Substitutions in a minibinder against an anti-anti-sigma factor

The target was an anti-anti-sigma factor from Dermacoccaceae.

Target sequence: MSDFVARSTRPHRYKSVPGFEVHQVLPGTELAVIGELNVNTISVVRDALSAAIDSGEGELRVRLHGAEVIDAAGLGVLVGADRRAAKAGRHLVLTDVSPRLDRVIRSTKLSRVLTWTTPPVAATA

Starting binder sequence: MTKEEKEERGRRLLRESQKLWEKLQKLLDSDLSEKEKEKIGKKIFKKMDKYWKLLDDIFYELLKQ

Backbone model:
Amino acid sequence: MSDFVARSTRPHRYKSVPGFEVHQVLPGTELAVIGELNVNTISVVRDALSAAIDSGEGELRVRLHGAEVIDAAGLGVLVGADRRAAKAGRHLVLTDVSPRLDRVIRSTKLSRVLTWTTPPVAATA
Amino acid sequence: MTKEEKEERGRRLLRESQKLWEKLQKLLDSDLSEKEKEKIGKKIFKKMDKYWKLLDDIFYELLKQ
Repeated sequence: MSDFVARSTRPHRYKSVPGFEVHQVLPGTELAVIGELNVNTISVVRDALSAAIDSGEGELRVRLHGAEVIDAAGLGVLVGADRRAAKAGRHLVLTDVSPRLDRVIRSTKLSRVLTWTTPPVAATA
Repeated sequence: MTKEEKEERGRRLLRESQKLWEKLQKLLDSDLSEKEKEKIGKKIFKKMDKYWKLLDDIFYELLKQ
């Protein structure tokens, strides 16, 4: 199926995920994820979110502009990060959620667990 | 449980959660009302979340090795 478990146990090297990035927009406060969240990329995301949770306070914003959740593992890493943030006294907020992820959150009642927004509409344009 | 057995269990849990993800996608594309989609989708998510919690336990155990 995949290297999910094997990749997750080797946190120092993430060399084989082209087209996938996690940027520290505001260290400990805001991250941006670009690319597909799936079984092959969740270790990068998990490590970045864990570091951000430990290094900041209050709201932790995860910007998903340019990101897609395309499998169960991708959704799982976000739900797990929300749980971990709450345990640390923080509040995870997903922003610029794709239309596909928005439909998933609405249909599963994840709205009672996750805080999320969709991309801003061009009302100011 | 050996490292190999933990890894195999993890792969099985990933496969099962992926089957539920695919069922969810089919549900979203169905002709059911939004209320029925939410009712069924919630049940699908509960099963997926159970698998994700078990996967977290396995990941933690493998990381300790």

Every structure and binding outcome described here was computed, not measured.

1. The first variant changed the binder's leucine 24 to glutamine and leucine 28 to threonine, and the predicted result was a loss relative to the starting design, which stayed the template. Both leucines had rested against target Val104. Gln24 kept only target Thr108, Thr28 merely grazed target Arg103 and Ser107, and binder Met48 lost target Ala72. Polar side chains probably covered the nonpolar Val104 less well.

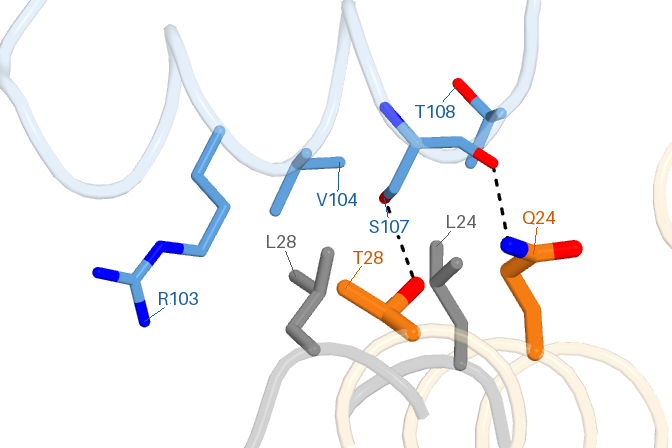
Leucine 24 to glutamine and leucine 28 to threonine (old side chains gray, new orange), with target Arg103, Val104, Ser107 and Thr108 in blue. In every panel, a dashed line is a polar contact in that particular model; some don't hold up in repeat predictions, and the text doesn't count them.

2. Swapped into the template, tryptophan 21 to lysine and aspartate 49 to methionine severely impaired predicted binding. Binder Trp21 had lain against target Val69, Ile70, Asp71, Ala72, Leu75 and Val104 and hydrogen-bonded to the Ile70 backbone, while binder Asp49 formed a salt bridge with target Arg83. The variant could not be placed reliably, and either loss may have contributed.

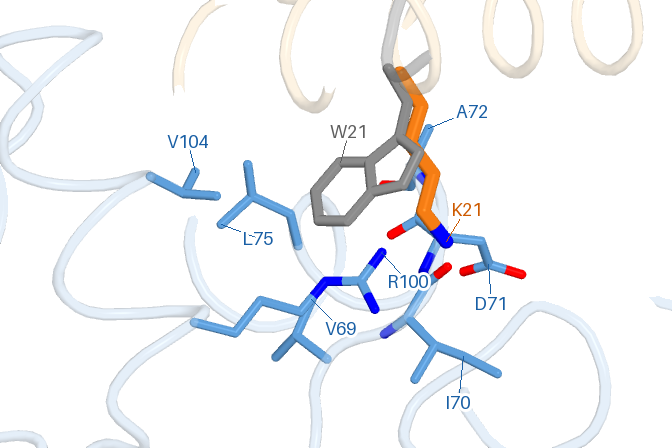
Tryptophan 21 to lysine, overlaid on the template's pose, with target Ile70, Leu75 and Val104.

3. Tryptophan 21 to alanine with lysine 37 to leucine was predicted to be highly detrimental. No dependable complex emerged. Binder Lys37 had only brushed target Ser107, so the likelier cause was replacing the broad indole ring with a methyl group.

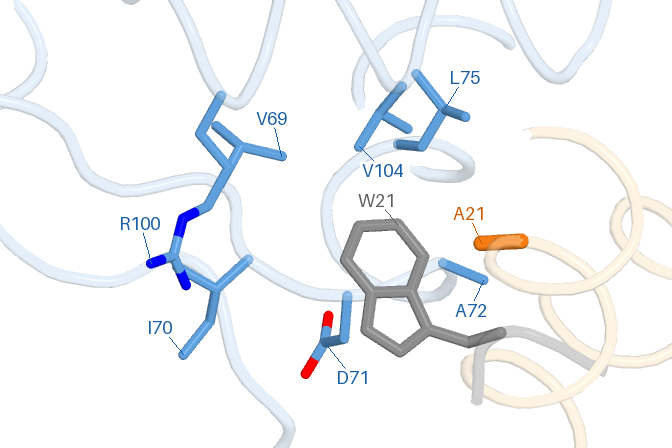
Tryptophan 21 to alanine, with target Ile70, Ala72 and Leu75.

4. Modelled binding after leucine 14 to phenylalanine and tryptophan 21 to phenylalanine was worse than the template's. Binder Leu14 had made only glancing contact with target Val39 and Ala73. Phe21 remained aromatic but could not donate a hydrogen bond to target Ile70, a plausible cost, although the variant's placement was uncertain.

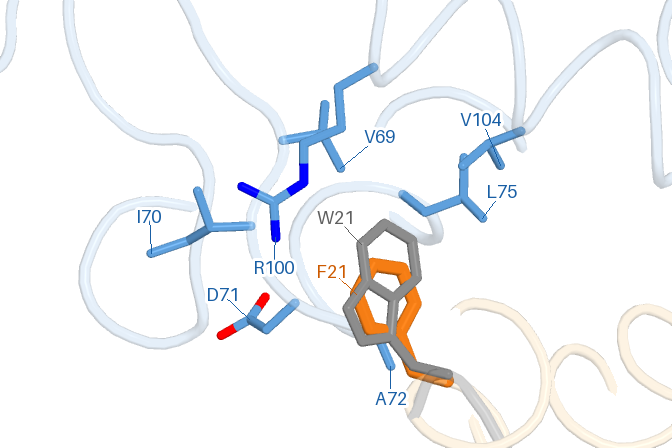
Tryptophan 21 to phenylalanine, with target Val69, Ile70 and Val104.

5. Lysine 53 to methionine and leucine 62 to alanine left an about equally good predicted binder, and neither was kept. Met53 still leaned on target Arg83 without putting a positive charge beside it, while binder Leu24 lost target Val104. Position 62 had no stable contact either way. Relieving the charge repulsion apparently brought no net benefit in this pairing.

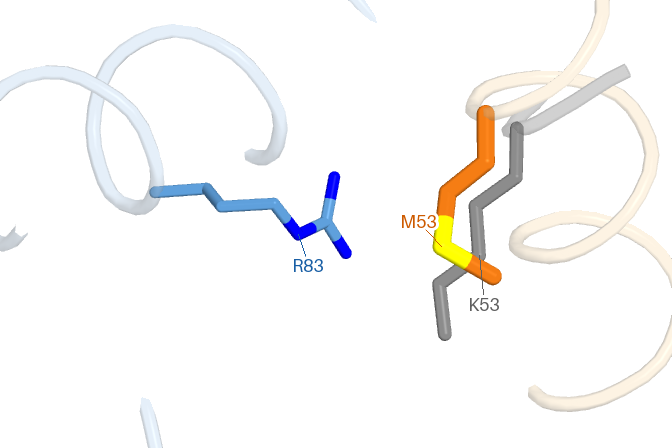
Lysine 53 to methionine, with target Arg83.

6. For leucine 28 to aspartate with aspartate 29 to glutamine, the computed result was a large loss, with no trustworthy binding geometry. Binder Leu28 had touched target Val104 and hydrogen-bonded through its backbone to target Arg103, whereas Asp29 had no regular partner. Putting a carboxylate against the valine may have been costly despite the nearby arginine.

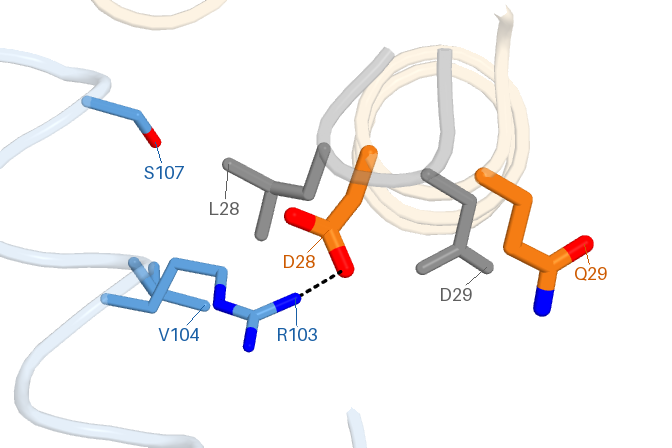
Leucine 28 to aspartate and aspartate 29 to glutamine, with target Arg103, Val104 and Ser107.

7. Introduced together, lysine 37 to histidine and glutamate 38 to tyrosine did not appreciably alter predicted binding, so the template stood. His37 skimmed target Ser107 as the lysine had. Tyr38 traded a salt bridge with target Lys109 for contact with Ser107. Meanwhile target Arg100 gained packing from binder Leu28 and a salt bridge from binder Asp29, perhaps compensating.

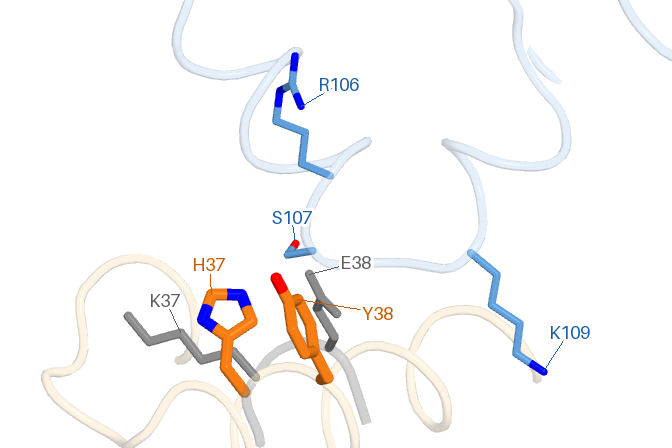
Lysine 37 to histidine and glutamate 38 to tyrosine, with target Arg106, Ser107 and Lys109.

8. Arginine 15 to phenylalanine with leucine 28 to tyrosine was predicted to be very harmful to binding. Binder Arg15 had no persistent contact, which suggested that tyrosine fitted poorly into the leucine's place by target Arg103 and Val104. The modelled complex was too uncertain to confirm this.

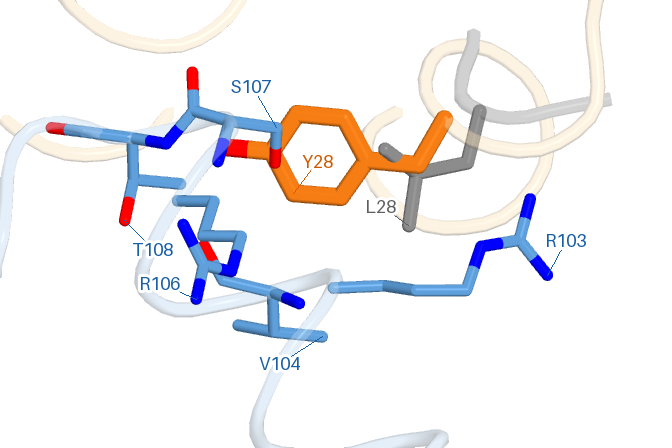
Leucine 28 to tyrosine, overlaid on the template's pose, with target Arg103, Val104 and Ser107.

9. Predicted binding after tryptophan 21 to lysine and aspartate 49 to tryptophan was far worse than the template's, with no convincing arrangement on the target. The binder again gave up its indole at 21 and its acidic partner for target Arg83. A flexible, charged lysine was presumably ill suited to the largely nonpolar patch around target Leu75.

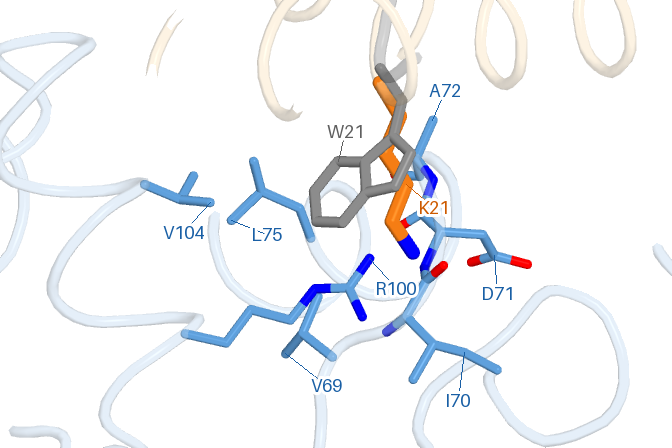
Tryptophan 21 to lysine, overlaid on the template's pose, with target Val69, Ala72 and Leu75.

10. Tryptophan 52 to phenylalanine and leucine 55 to tryptophan made a stronger predicted binder, which became the template. Phe52, in the second helix, kept target Ala72, Leu75 and Gly76 but lost Val79 and the hydrogen bond to the Ala72 backbone. In the following loop, where Leu55 had no lasting contact, Trp55 reached target Ile42, Gly76 and Val77. Binder Phe45 also gained target Leu75. Wider nonpolar coverage probably outweighed the lost bond, though neither substitution was tested alone.

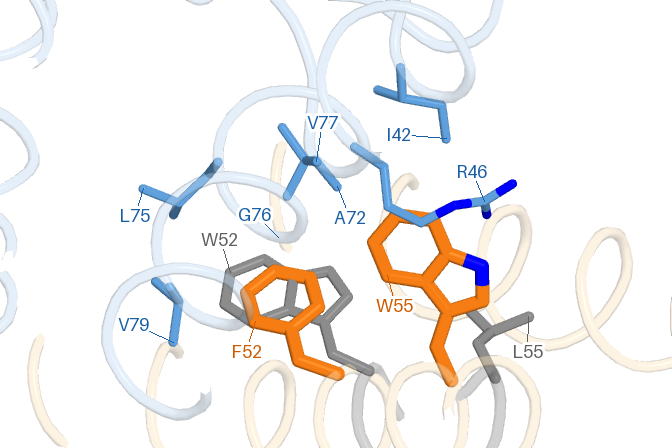
Tryptophan 52 to phenylalanine and leucine 55 to tryptophan, with target Ile42, Ala72, Leu75, Gly76 and Val77.

11. For tryptophan 21 to alanine with glycine 41 to leucine, the prediction was a large loss against the new template, and the binder's position was unresolved. Removing the indole could have sufficed, but binder Gly41 had just reached target Ser107 and Thr108, where leucine may also have caused crowding.

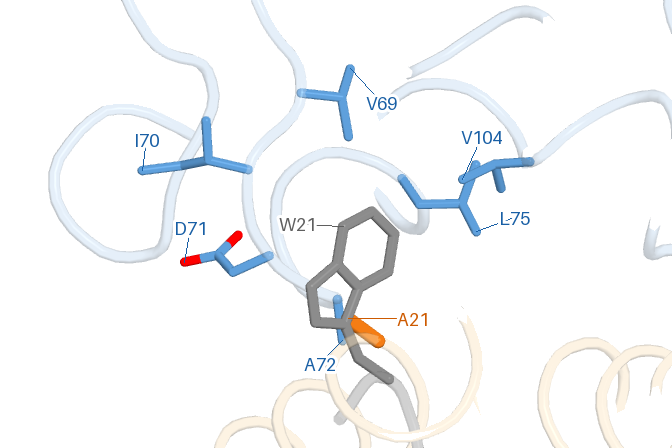
Tryptophan 21 to alanine, overlaid on the template's pose, with target Ile70, Leu75 and Val104.

12. Placed in the template, leucine 28 to phenylalanine and phenylalanine 45 to methionine left computed binding about the same and were not retained. Phe28 kept target Arg103 and added Val104 and Ser107. Met45 held target Leu75, Thr108 and Leu110 but lost Val79. Binder Glu34 and Asp56 gained salt bridges to target Arg103 and Arg83, respectively. Both substituted positions seemed to tolerate another hydrophobic residue.

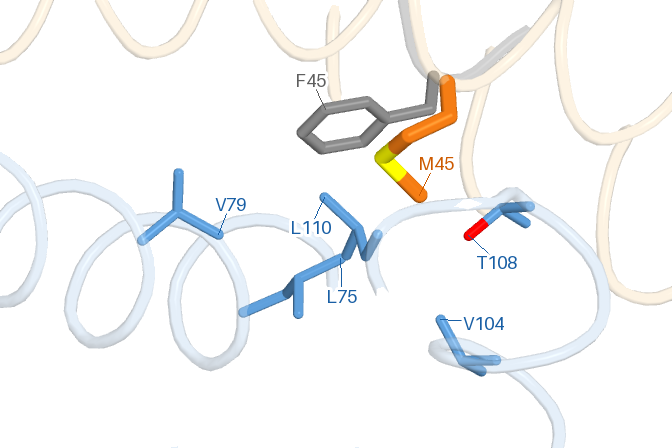
Phenylalanine 45 to methionine, with target Leu75, Val79, Thr108 and Leu110.

13. Methionine 48 to phenylalanine with phenylalanine 59 to tyrosine was predicted to be detrimental. Tyr59 preserved the contact with target Arg46, but Phe48 scarcely reached target Ala72, against which the methionine had rested. Binder Phe45 also lost target Leu75 and Val79, so a rigid ring at 48 may have disturbed the neighbouring packing.

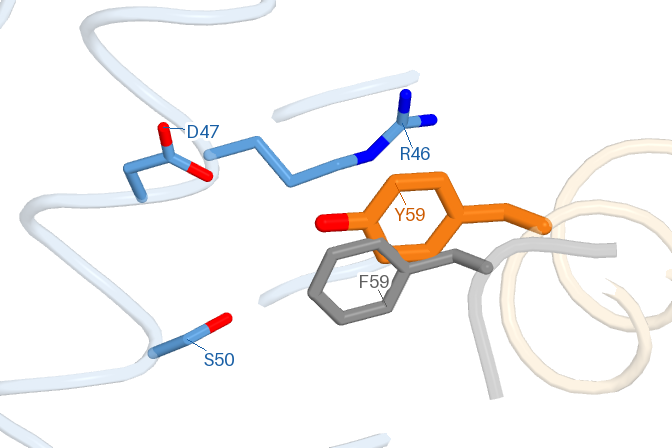
Phenylalanine 59 to tyrosine, with target Arg46, Asp47 and Ser50.

14. Expected binding after arginine 15 to lysine and tryptophan 21 to phenylalanine fell below the template's. Neither residue at 15 engaged the target consistently. Phe21 retained target Ile70, Asp71, Ala72 and Leu75 but lost Val69, Val104 and the backbone hydrogen bond. This suggested that tryptophan's reach and ring NH mattered beyond simple aromaticity.

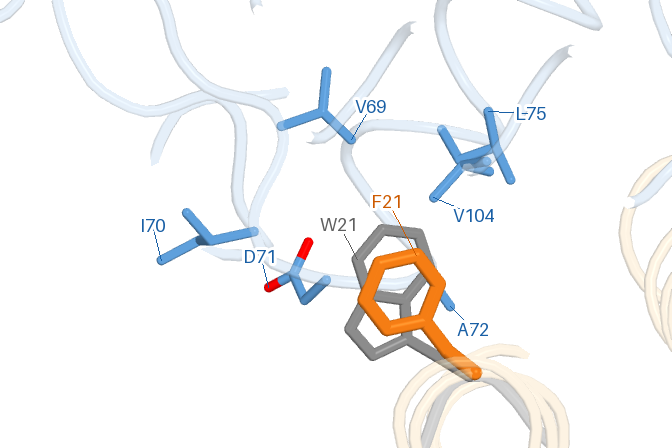
Tryptophan 21 to phenylalanine, with target Val69, Ile70, Leu75 and Val104.

15. Lysine 42 to tyrosine and aspartate 49 to glutamine left a weaker predicted binder. Tyr42 kept target Lys109 and added Thr108, whereas the neutral Gln49 lost the salt bridge to target Arg83 and found no replacement. The missing charge pair was the likelier explanation.

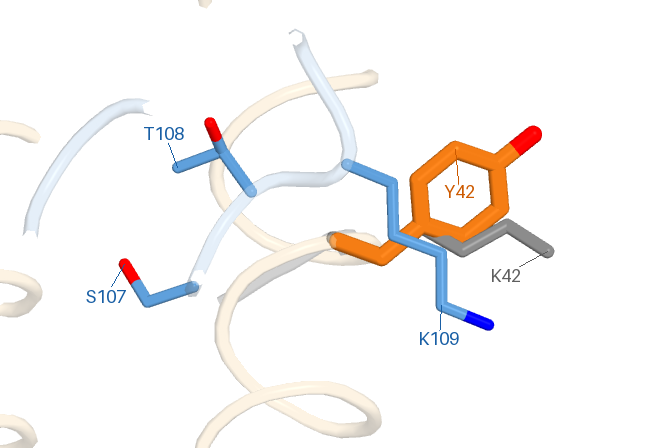
Lysine 42 to tyrosine, with target Ser107, Thr108 and Lys109.

16. With tryptophan 21 to histidine and methionine 48 to phenylalanine, the modelled result was a large loss, and no reliable interface was found. Histidine, smaller and more polar, probably could not span the patch from target Val69 to Val104. Phe48, already seen in a weaker variant, may have added to the damage.

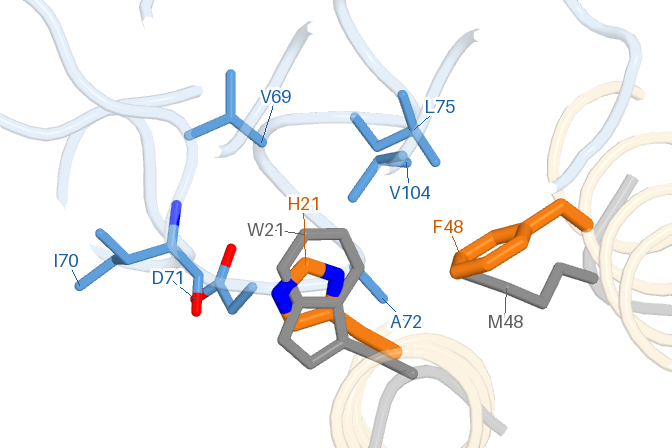
Tryptophan 21 to histidine and methionine 48 to phenylalanine, overlaid on the template's pose, with target Ile70, Ala72 and Leu75.

17. Swapping tryptophan 21 to leucine and phenylalanine 45 to glutamine sharply impaired predicted binding and left the docking uncertain. Both binder rings had met target Leu75, with Phe45 also covering target Val79, Thr108 and Leu110. A smaller aliphatic group and a polar amide likely stripped much of the interface's hydrophobic centre.

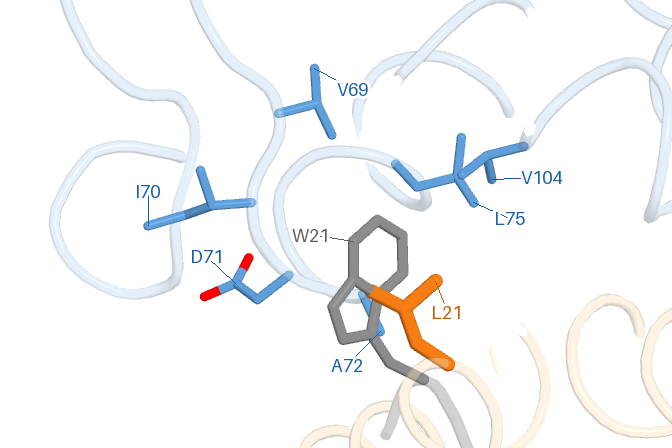
Tryptophan 21 to leucine, with target Ile70, Leu75 and Val104.

18. Isoleucine 58 to aspartate with leucine 62 to phenylalanine was predicted to be beneficial, and both were carried forward. Neither third-helix position held a stable target contact before or after. Elsewhere, binder Leu14 shifted from target Ala73 to Val39, and target Arg100 gained packing from binder Leu28 and a salt bridge from binder Asp29. Binder Phe52 lost target Ala72, and Trp55 lost target Ile42. The binder may have settled differently, but the contacts did not clearly explain the gain.

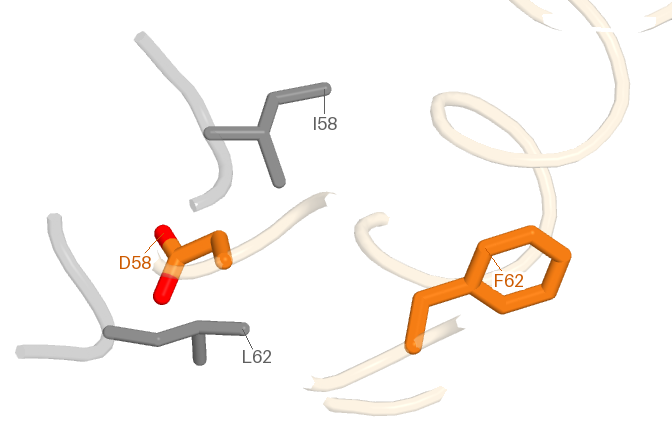
Isoleucine 58 to aspartate and leucine 62 to phenylalanine, with the earlier binder overlaid on the variant's pose.

19. Computed binding after arginine 9 to methionine and glutamate 36 to lysine was on par with the template's, and neither was adopted. Both binder positions lacked sustained target contact before and after, which probably explained why the charge changes mattered little.

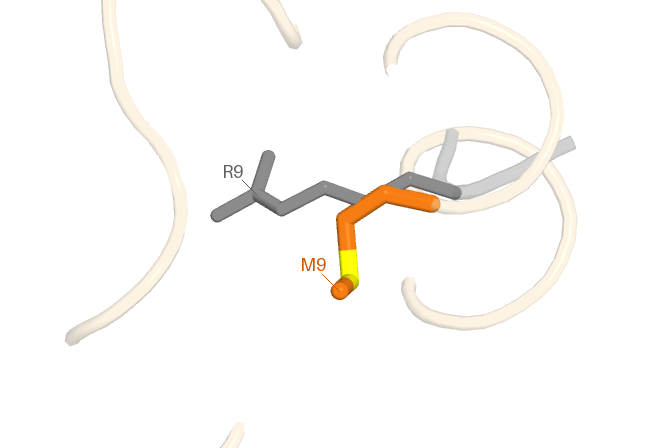
Arginine 9 to methionine, with no target residue near enough to be drawn.

The best design was variant 18, predicted to bind far better than the start, with a confidently modelled interface. It carried tryptophan 52 to phenylalanine, leucine 55 to tryptophan, isoleucine 58 to aspartate and leucine 62 to phenylalanine.

Final sequence: MTKEEKEERGRRLLRESQKLWEKLQKLLDSDLSEKEKEKIGKKIFKKMDKYFKLWDDDFYEFLKQ

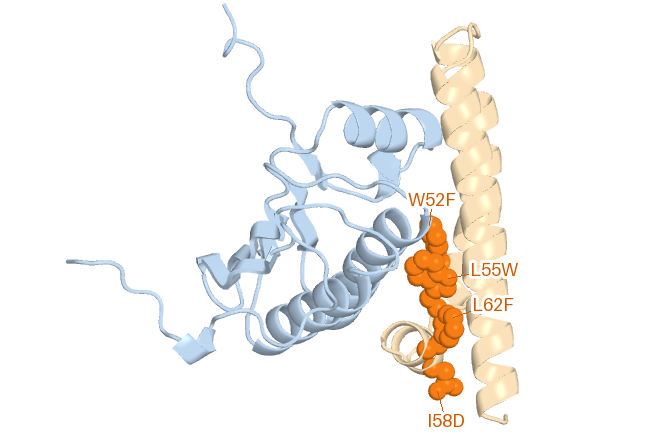
The final complex, with the target pale blue, the binder pale orange and side chains differing from the start as orange spheres.

Above all, the predictions favored tryptophan at binder position 21, covering target Val69 to Ala72, Leu75 and Val104 and hydrogen-bonding to the Ile70 backbone. Every variant lacking it fared worse, those with phenylalanine least badly. Around it they favored hydrophobic side chains: leucine at 24 and leucine or phenylalanine at 28 near target Val104, phenylalanine or methionine at 45, methionine at 48, and the Phe52 and Trp55 pair over target Gly76, whose lack of a side chain leaves room for rings.

At the rim, the models favored acidic partners for the target's arginines, most clearly binder Asp49 for Arg83. In the final complex, binder Asp29, Glu34 and Asp57 also paired with target Arg100, Arg103 and Arg46, respectively. Binder Asp58 and Phe62 were favored together, apparently indirectly. Since substitutions always came in pairs, individual blame remained an inference, but the predictions argued against replacing Trp21, polar residues at 24 and 28 (including tyrosine at 28), phenylalanine at 48 and removing the negative charge at 49.